The target is a YpoC-like domain-containing protein from Planococcaceae, possibly a single domain of it: MPSQKLTENEIAPFFAEWAVIREQLISLHRERSRQAAVTAADAIALYECLLLHCAEYDLMPVNGKERLHFIKANSGNYAAFRQLDELFSEMKKKIAVKRSQLNNANGAGAVPEGHGS

The starting binder is a nanobody (VHH): QVQLQESGGGLVQPGGSLRLSCAASGSVSGILMQGWYRQPPGKQREWVATILAGGGTNYADSVKGRFAISRDNAKNTVYLQMNDLKPEDTAVYYCNAPQPSGISWGQGTQVTVSS

Predicted structure:
């Protein structure tokens, strides 16, 4: 079923892991640690797995390929981390919108409002 | 293309331990992350733990402190050490590995926690 790939159970692991890595990257960049590039590689790997998981639904942030290229080329850089954070946030929103669209397509259209909102 | 084979499931008493293994073969250099999921009887499959290629790990709240995911890169094998097992941990456990062509899944291994 299309919506099963985008269910909370299928998606939650990606964003739970990102929340952990994101906090690590914030701390590493504040310390100016060279480990930021190593941890960024984990984050990039996670983002690519999310893209592959969602690939059949054509989900991609605006200019996503060029932005990811920049991030990979500059992975120890704070600006690359900020771009990656934006990519995760944009994907989360696109997934939520697509999940809603798929659920509506599988059922009747808009539910009549007979008993409230 | 990656093939995954789980092992280590079985019957265990509450409070016991099991170690599950997930051996990967084929094009393993492209694996970015691996995970464990479980499907309890009559319920939907749920996430348990994840390990990244760089070594980062994360766990569902229900298993934190009891389960540990790890990887042996030389053997291309991911483990799930399960301690302090409870009846609600009874499920078929699956490992997976996302790839460019999609997510590879193992066949599943049954874990039954019963007195």
């Amino acid at each position: 079923m299309p919506s099963q790939k985008l269910t909370e159970n299928e998606i939650a692991p990606f964003f739970a892991e990102w929340a952990v890595i994101r906090e690590q990257l914030i701390s590493l960049h504040r310390e100016r640690s060279r480990q930021a590039a190593v941890t960024a590689a984990d984050a990039i790997a996670l983002y690519e797995c999310l893209l592959l998981h969602c690939a059949e639904y054509d989900l991609m942030p605006v200019n996503g390929k060029e932005r990811l290229h920049f991030i990979k080329a500059n992975s120890g850089n704070y600006a690359a981390f900020r771009q990656l954070d934006e990519l995760f946030s944009e994907m989360k929103k696109k997934i939520a919108v697509k999940r809603s669209q798929l659920n509506n397509a599988n059922g009747a259209g808009a539910v009549p409002e007979g008993h409230g909102s | 293309q990656v093939q995954l084979q789980e092992s280590g499931g079985g019957l265990v008493q509450p409070g016991g331990s099991l170690r599950l293994s997930c051996a990967a073969s084929g094009s393993v250099s492209g694996i970015l992350m691996q995970g464990w999921y479980r499907q309890p009887p009559g319920k939907q499959r749920e996430w348990v733990a994840t390990i990244l290629a760089g070594g980062g790990t994360n766990y569902a709240d229900s298993v934190k402190g009891r389960f540990a995911i790890s990887r042996d890169n030389a053997k291309n094998t991911v483990y799930l050490q399960m301690n302090d097992l409870k009846p609600e941990d009874t499920a078929v456990y699956y490992c997976n590995a996302p790839q460019p062509s999609g997510i590879s899944w193992g066949q599943g291994t049954q874990v039954t926690v019963s007195s």

The site lies on the target's helices and mixes acidic residues (E10, E17, D42) with largely nonpolar ones (P13, V20, I21, A45, L46, C49, L52). Numbering runs sequentially along each chain, without an antibody scheme. Every structure and outcome here is a computer's prediction, and none comes from an experiment.

Each mutant changes the binder and is compared with the working design, the best so far. At first this is the starting nanobody, which cannot be placed on the target with confidence.

## Mutant 1

Q: With N58->Y, is the binder predicted to become less sticky toward the target?

A: Yes, less sticky. A small amide in CDR2 becomes a large aromatic side chain. Neither version docks convincingly, so no contacts explain the drop, and N58 stays.

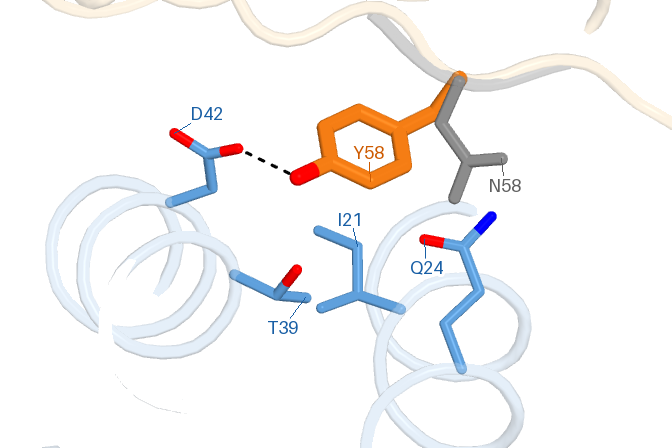
N58->Y near target I21, Q24, T39 and D42, with the old binder overlaid on the new pose (old side chain gray, new orange, target residues blue). Only one of the repeated predictions is pictured each time, with dashes for its possible hydrogen bonds; only those that persist from model to model count as bonds in the text.

## Mutant 2

Q: Does G56->Y compromise predicted binding?

A: Yes, it does, and the change is dropped. The pose is uncertain before and after. Glycine permits backbone turns that other residues resist, so tyrosine may strain CDR2.

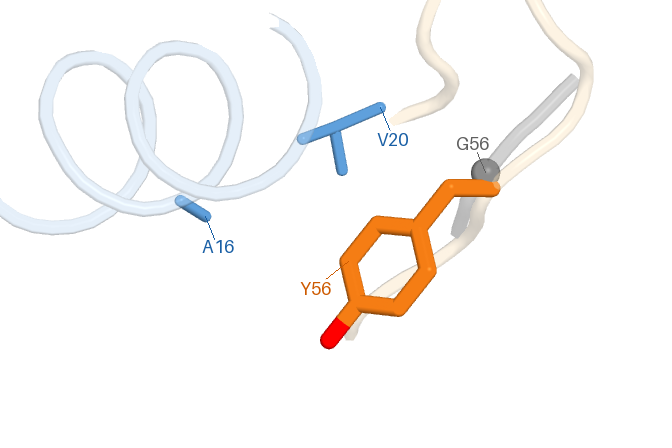
G56->Y near target A16 and V20, with the old binder overlaid on the new pose.

## Mutant 3

Q: How does G56->D fare against the working design?

A: It is predicted to fare worse, again without a reliable pose. Both an acid and an aromatic ring lose here, suggesting that the cost lies in giving up glycine, which is retained.

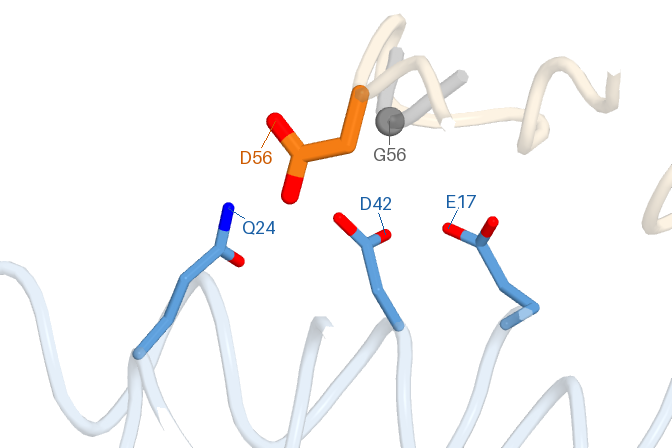
G56->D with target E17, Q24 and D42.

## Mutant 4

Q: Is predicted binding lower or higher after V28->T?

A: Neither; it is essentially the same. Threonine keeps valine's branched shape in CDR1 while swapping a methyl for a hydroxyl. The placement remains unresolved, and the working design keeps valine.

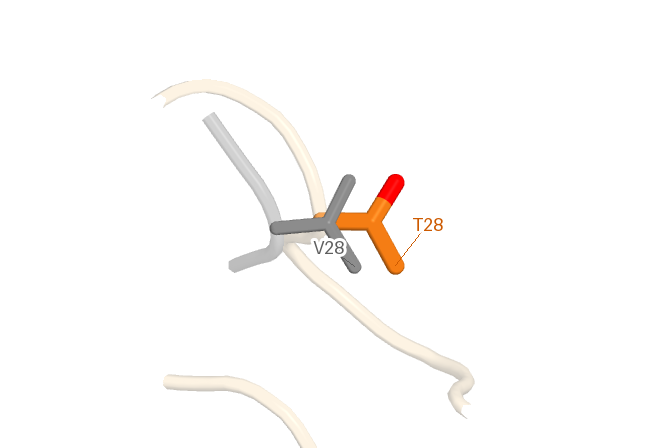
V28->T, with no target residue close enough to draw.

## Mutant 5

Q: What is the verdict on M33->Y: tighter, looser or the same binding?

A: Looser, as modelled. A flexible, nonpolar chain in CDR1 gives way to a rigid ring. Neither version has dependable contacts to compare, and the change is discarded.

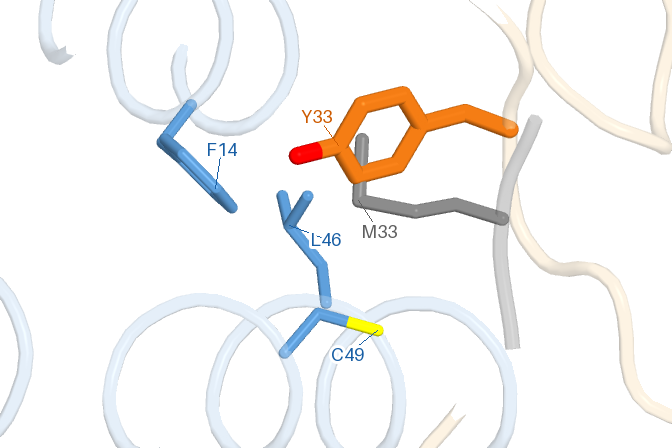
M33->Y with target F14, L46 and C49.

## Mutant 6

Q: Does predicted binding survive G55->K intact?

A: No, it weakens, so G55 stays. Lysine might seem suited to a site with several acids, but adding its positive charge to CDR2 produces no settled pose.

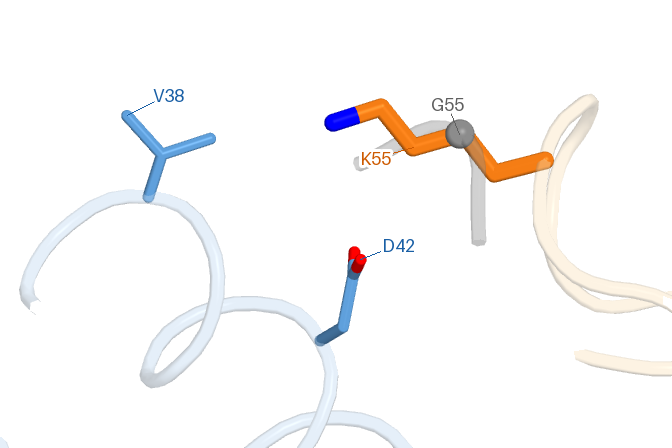
G55->K with target V38 and D42.

## Mutant 7

Q: Is N58->R expected to make the binder less sticky?

A: Yes, less sticky. Arginine can form salt bridges, but the docking is too uncertain to show one. Like tyrosine, it fails to improve on this CDR2 asparagine in the starting nanobody and is set aside.

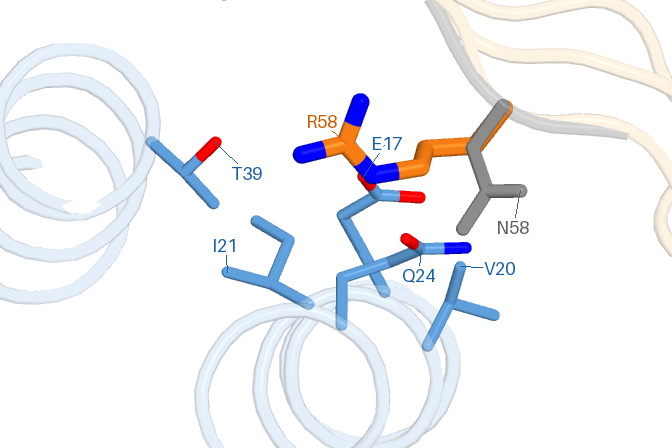
N58->R near target E17, V20, I21, Q24 and T39, with the old binder overlaid on the new pose.

## Mutant 8

Q: Does M33->I compromise binding relative to the working design?

A: Yes, in the prediction, and methionine remains. Isoleucine is also nonpolar but branches near the backbone. Hydrophobicity alone seems insufficient at this CDR1 position, though no trustworthy pose shows why.

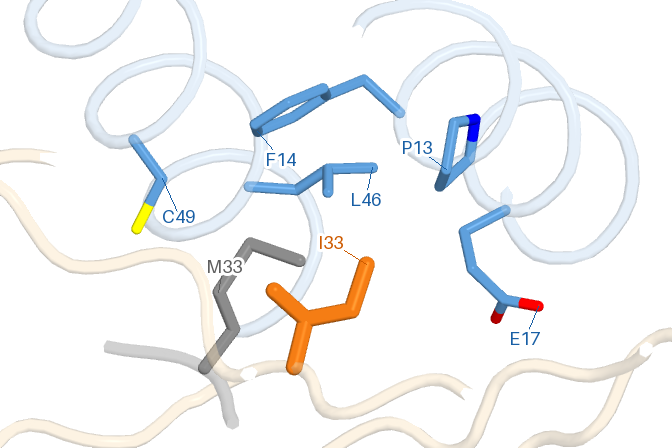
M33->I with target P13, F14, E17, L46 and C49.

## Mutant 9

Q: How is G54->N predicted to fare?

A: It fares worse and is not kept. Asparagine often substitutes for glycine in turns, yet here the binder still finds no clear position. All three consecutive CDR2 glycines have now lost something on replacement, perhaps loop flexibility.

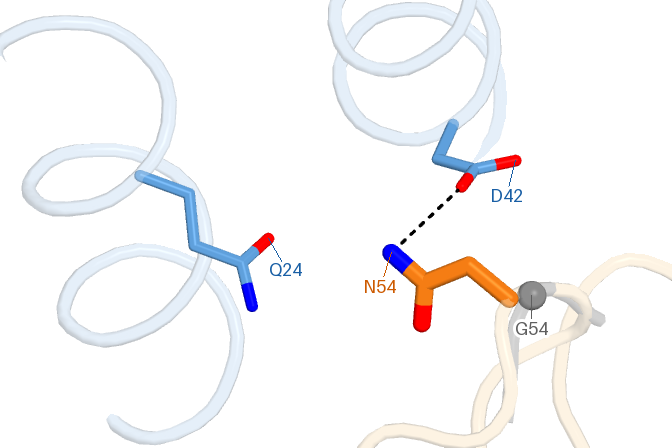
G54->N near target Q24 and D42, with the old binder overlaid on the new pose.

## Mutant 10

Q: Is computed binding lower or higher after T57->N?

A: Lower, so T57 stays. This exchanges one small polar CDR2 residue for another. With both poses in doubt, the loss cannot be traced to a contact.

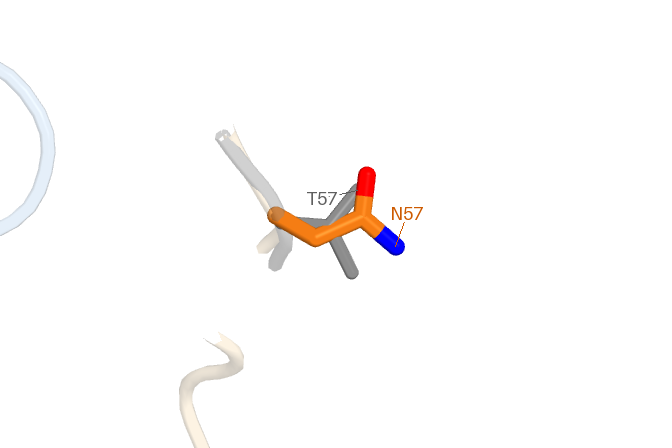
T57->N, with the old binder overlaid on the new pose and no target residue close enough to draw.

## Mutant 11

Q: Does M33->S give tighter, looser or the same predicted binding?

A: Looser, with the docking still undecided. Serine removes most of this CDR1 side chain. Aromatic, branched and small replacements all lose, so methionine, which stays, may offer a useful mix of reach and pliability.

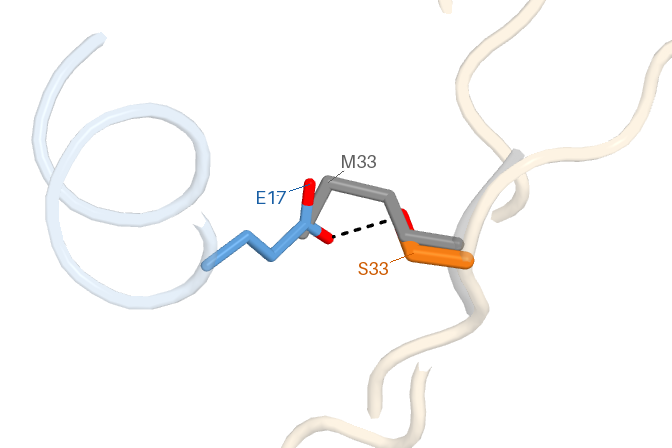
M33->S near target E17, with the old binder overlaid on the new pose.

## Mutant 12

Q: Does binding survive L32->A intact?

A: No, it is predicted to weaken, and leucine is retained. Alanine strips nonpolar surface from CDR1, but neither model is firm enough to say what that surface touches.

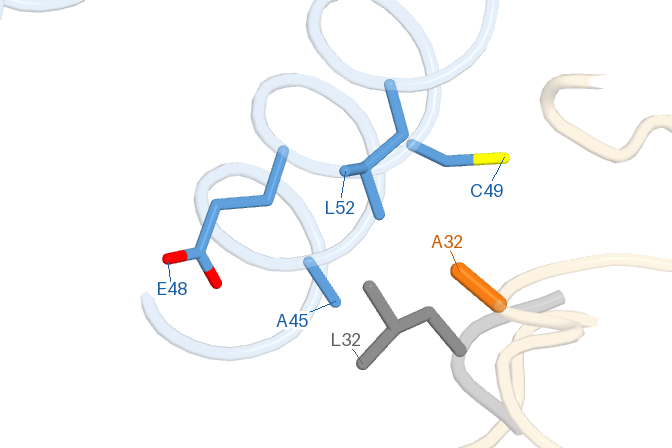
L32->A with target A45, E48, C49 and L52.

## Mutant 13

Q: With I103->P, does the modelled binder become less sticky?

A: Yes, less sticky, so I103 remains. Proline restricts the CDR3 backbone and removes a hydrogen-bond donor. Either could matter, but there is no credible pose to consult.

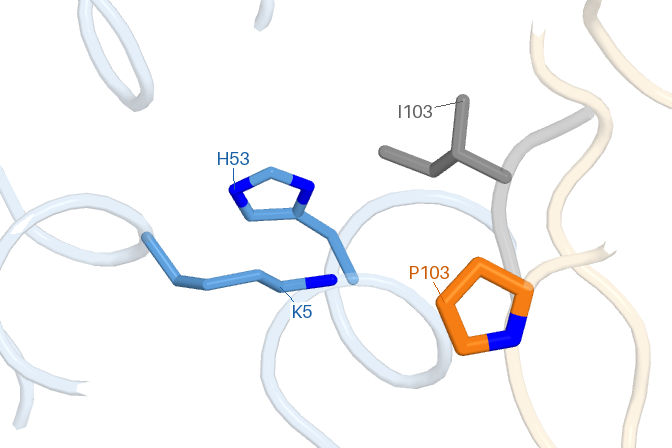
I103->P with target K5 and H53.

## Mutant 14

Q: Does T57->E compromise expected binding?

A: Yes, and it is dropped. The binder's placement stays ambiguous. Because neutral asparagine also loses here, the missing threonine, which favors extended backbone, is a likelier cause than charge alone.

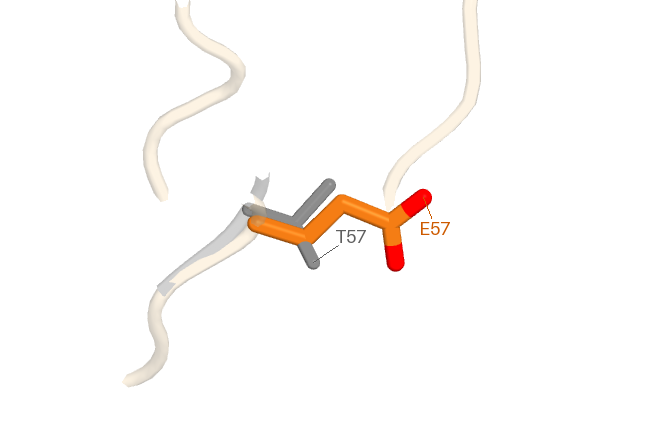
T57->E, with the old binder overlaid on the new pose and no target residue close enough to draw.

## Mutant 15

Q: How does T50->I fare compared with the working design?

A: Worse, by prediction. Isoleucine preserves the branching of this CDR2 residue but gives up its hydroxyl. No well-defined interface appears with either, and threonine stays.

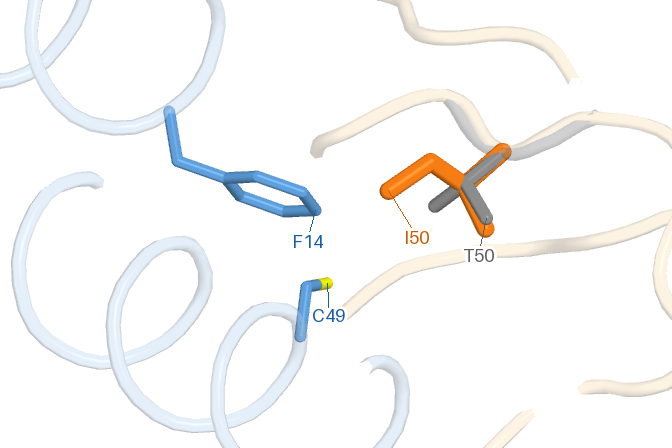
T50->I near target F14 and C49, with the old binder overlaid on the new pose.

## Mutant 16

Q: Is predicted binding lower or higher after L52->F?

A: Much higher. With leucine at this CDR2 position the binder has no convincing placement; with phenylalanine it docks confidently, and the ring rests against target D42 and A45. Alanine's tiny side chain leaves room on a helix surface, and a broad, flat ring plausibly covers it better than leucine, anchoring the loop. This mutant becomes the working design.

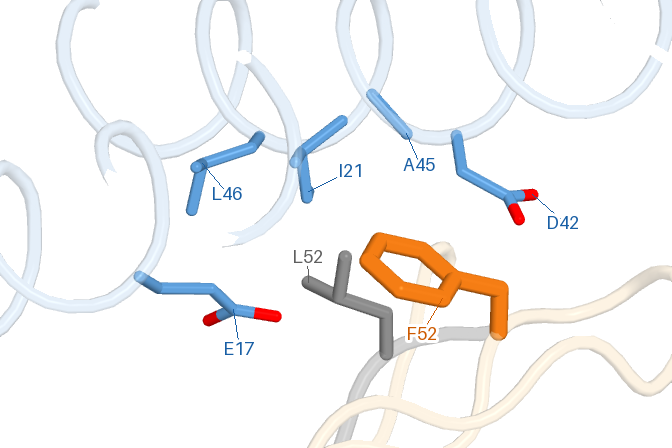
L52->F with target E17, I21, D42, A45 and L46.

## Mutant 17

Q: With F52 in place, what is the verdict on G56->Y: tighter, looser or the same?

A: Far looser, as computed. In the working design, this CDR2 glycine only grazes target D42. With tyrosine, the binder no longer docks reliably at all. A residue can matter while making little contact: as with the earlier tyrosine and aspartate, a side chain here may distort the turn or crowd the target. G56 stays.

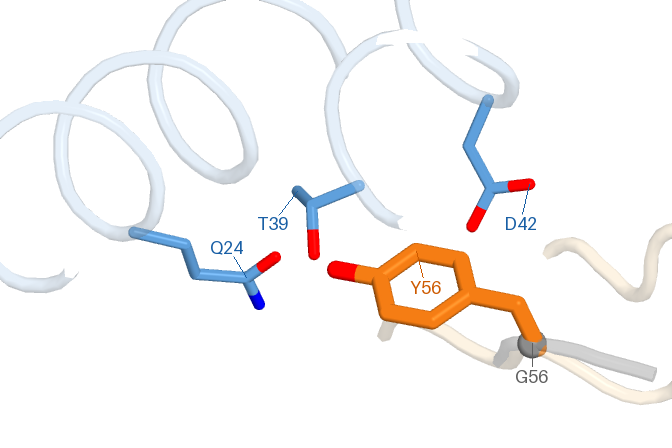
G56->Y near target Q24, T39 and D42, with the mutant overlaid on the earlier design's pose.

## Mutant 18

Q: With F52 in place, does predicted binding survive N58->Y intact?

A: Yes, and it improves. In CDR2, N58 hydrogen-bonds to target Q24. Tyrosine gives up that bond, but lies against target I21, T39 and D42 and hydrogen-bonds to D42. Its ring suits the nonpolar surface, and its hydroxyl suits the acid.

Other contacts shift too. Binder F52 gains packing against target L46, while binder L32 loses its packing with target C49 and binder Q44 with target E8. The same change is unfavorable in the starting nanobody, which suggests that Y58 helps only once F52 has positioned the loop. It is carried forward.

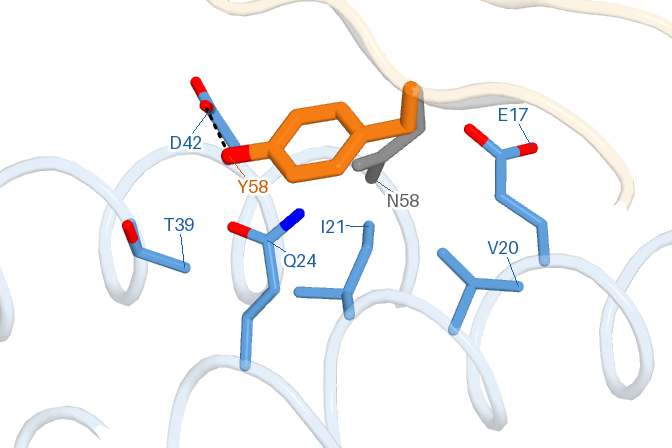
N58->Y with target E17, V20, I21, Q24, T39 and D42.

## What the target wants

The best design overall carries L52->F + N58->Y and is predicted to bind far better than the start: QVQLQESGGGLVQPGGSLRLSCAASGSVSGILMQGWYRQPPGKQREWVATIFAGGGTYYADSVKGRFAISRDNAKNTVYLQMNDLKPEDTAVYYCNAPQPSGISWGQGTQVTVSS

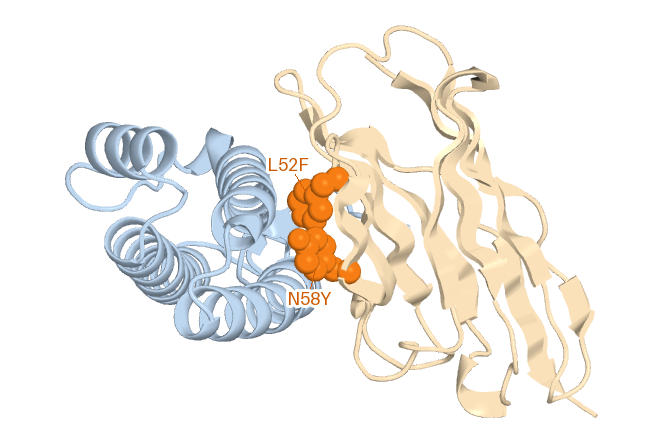
The whole final complex, with the target pale blue, the binder pale orange and the changed side chains at 52 and 58 as orange spheres.

The predictions favor two aromatic residues in CDR2. Binder F52 covers target I21, D42, A45 and L46. Alongside it, Y58 adds a second ring and a hydrogen-bond donor for target D42.

Nonpolar side chains extend the modelled interface: binder M33 meets target A45, L46 and C49, P98 meets C49, and I103 meets L52 and H53. The framework contributes too, although no mutant tests it. Binder Y37 rests on target P13, W47 spans P13, A16, E17 and V20, and Q44 touches N9.

The target's acids favor polar or positive partners. Target E17 takes hydrogen bonds from binder T50 and W47, while binder R45 forms a salt bridge with target E10 and a backbone hydrogen bond with N9.

The predictions argue most strongly against replacing binder G56, particularly with a bulky ring. They also disfavor the substitutions tried at L32, M33, T50, G54, G55, T57 and I103, and arginine at 58. That evidence is weaker because it comes from a binder without a settled pose, and tyrosine at 58 shows that an outcome can reverse once a neighbor changes.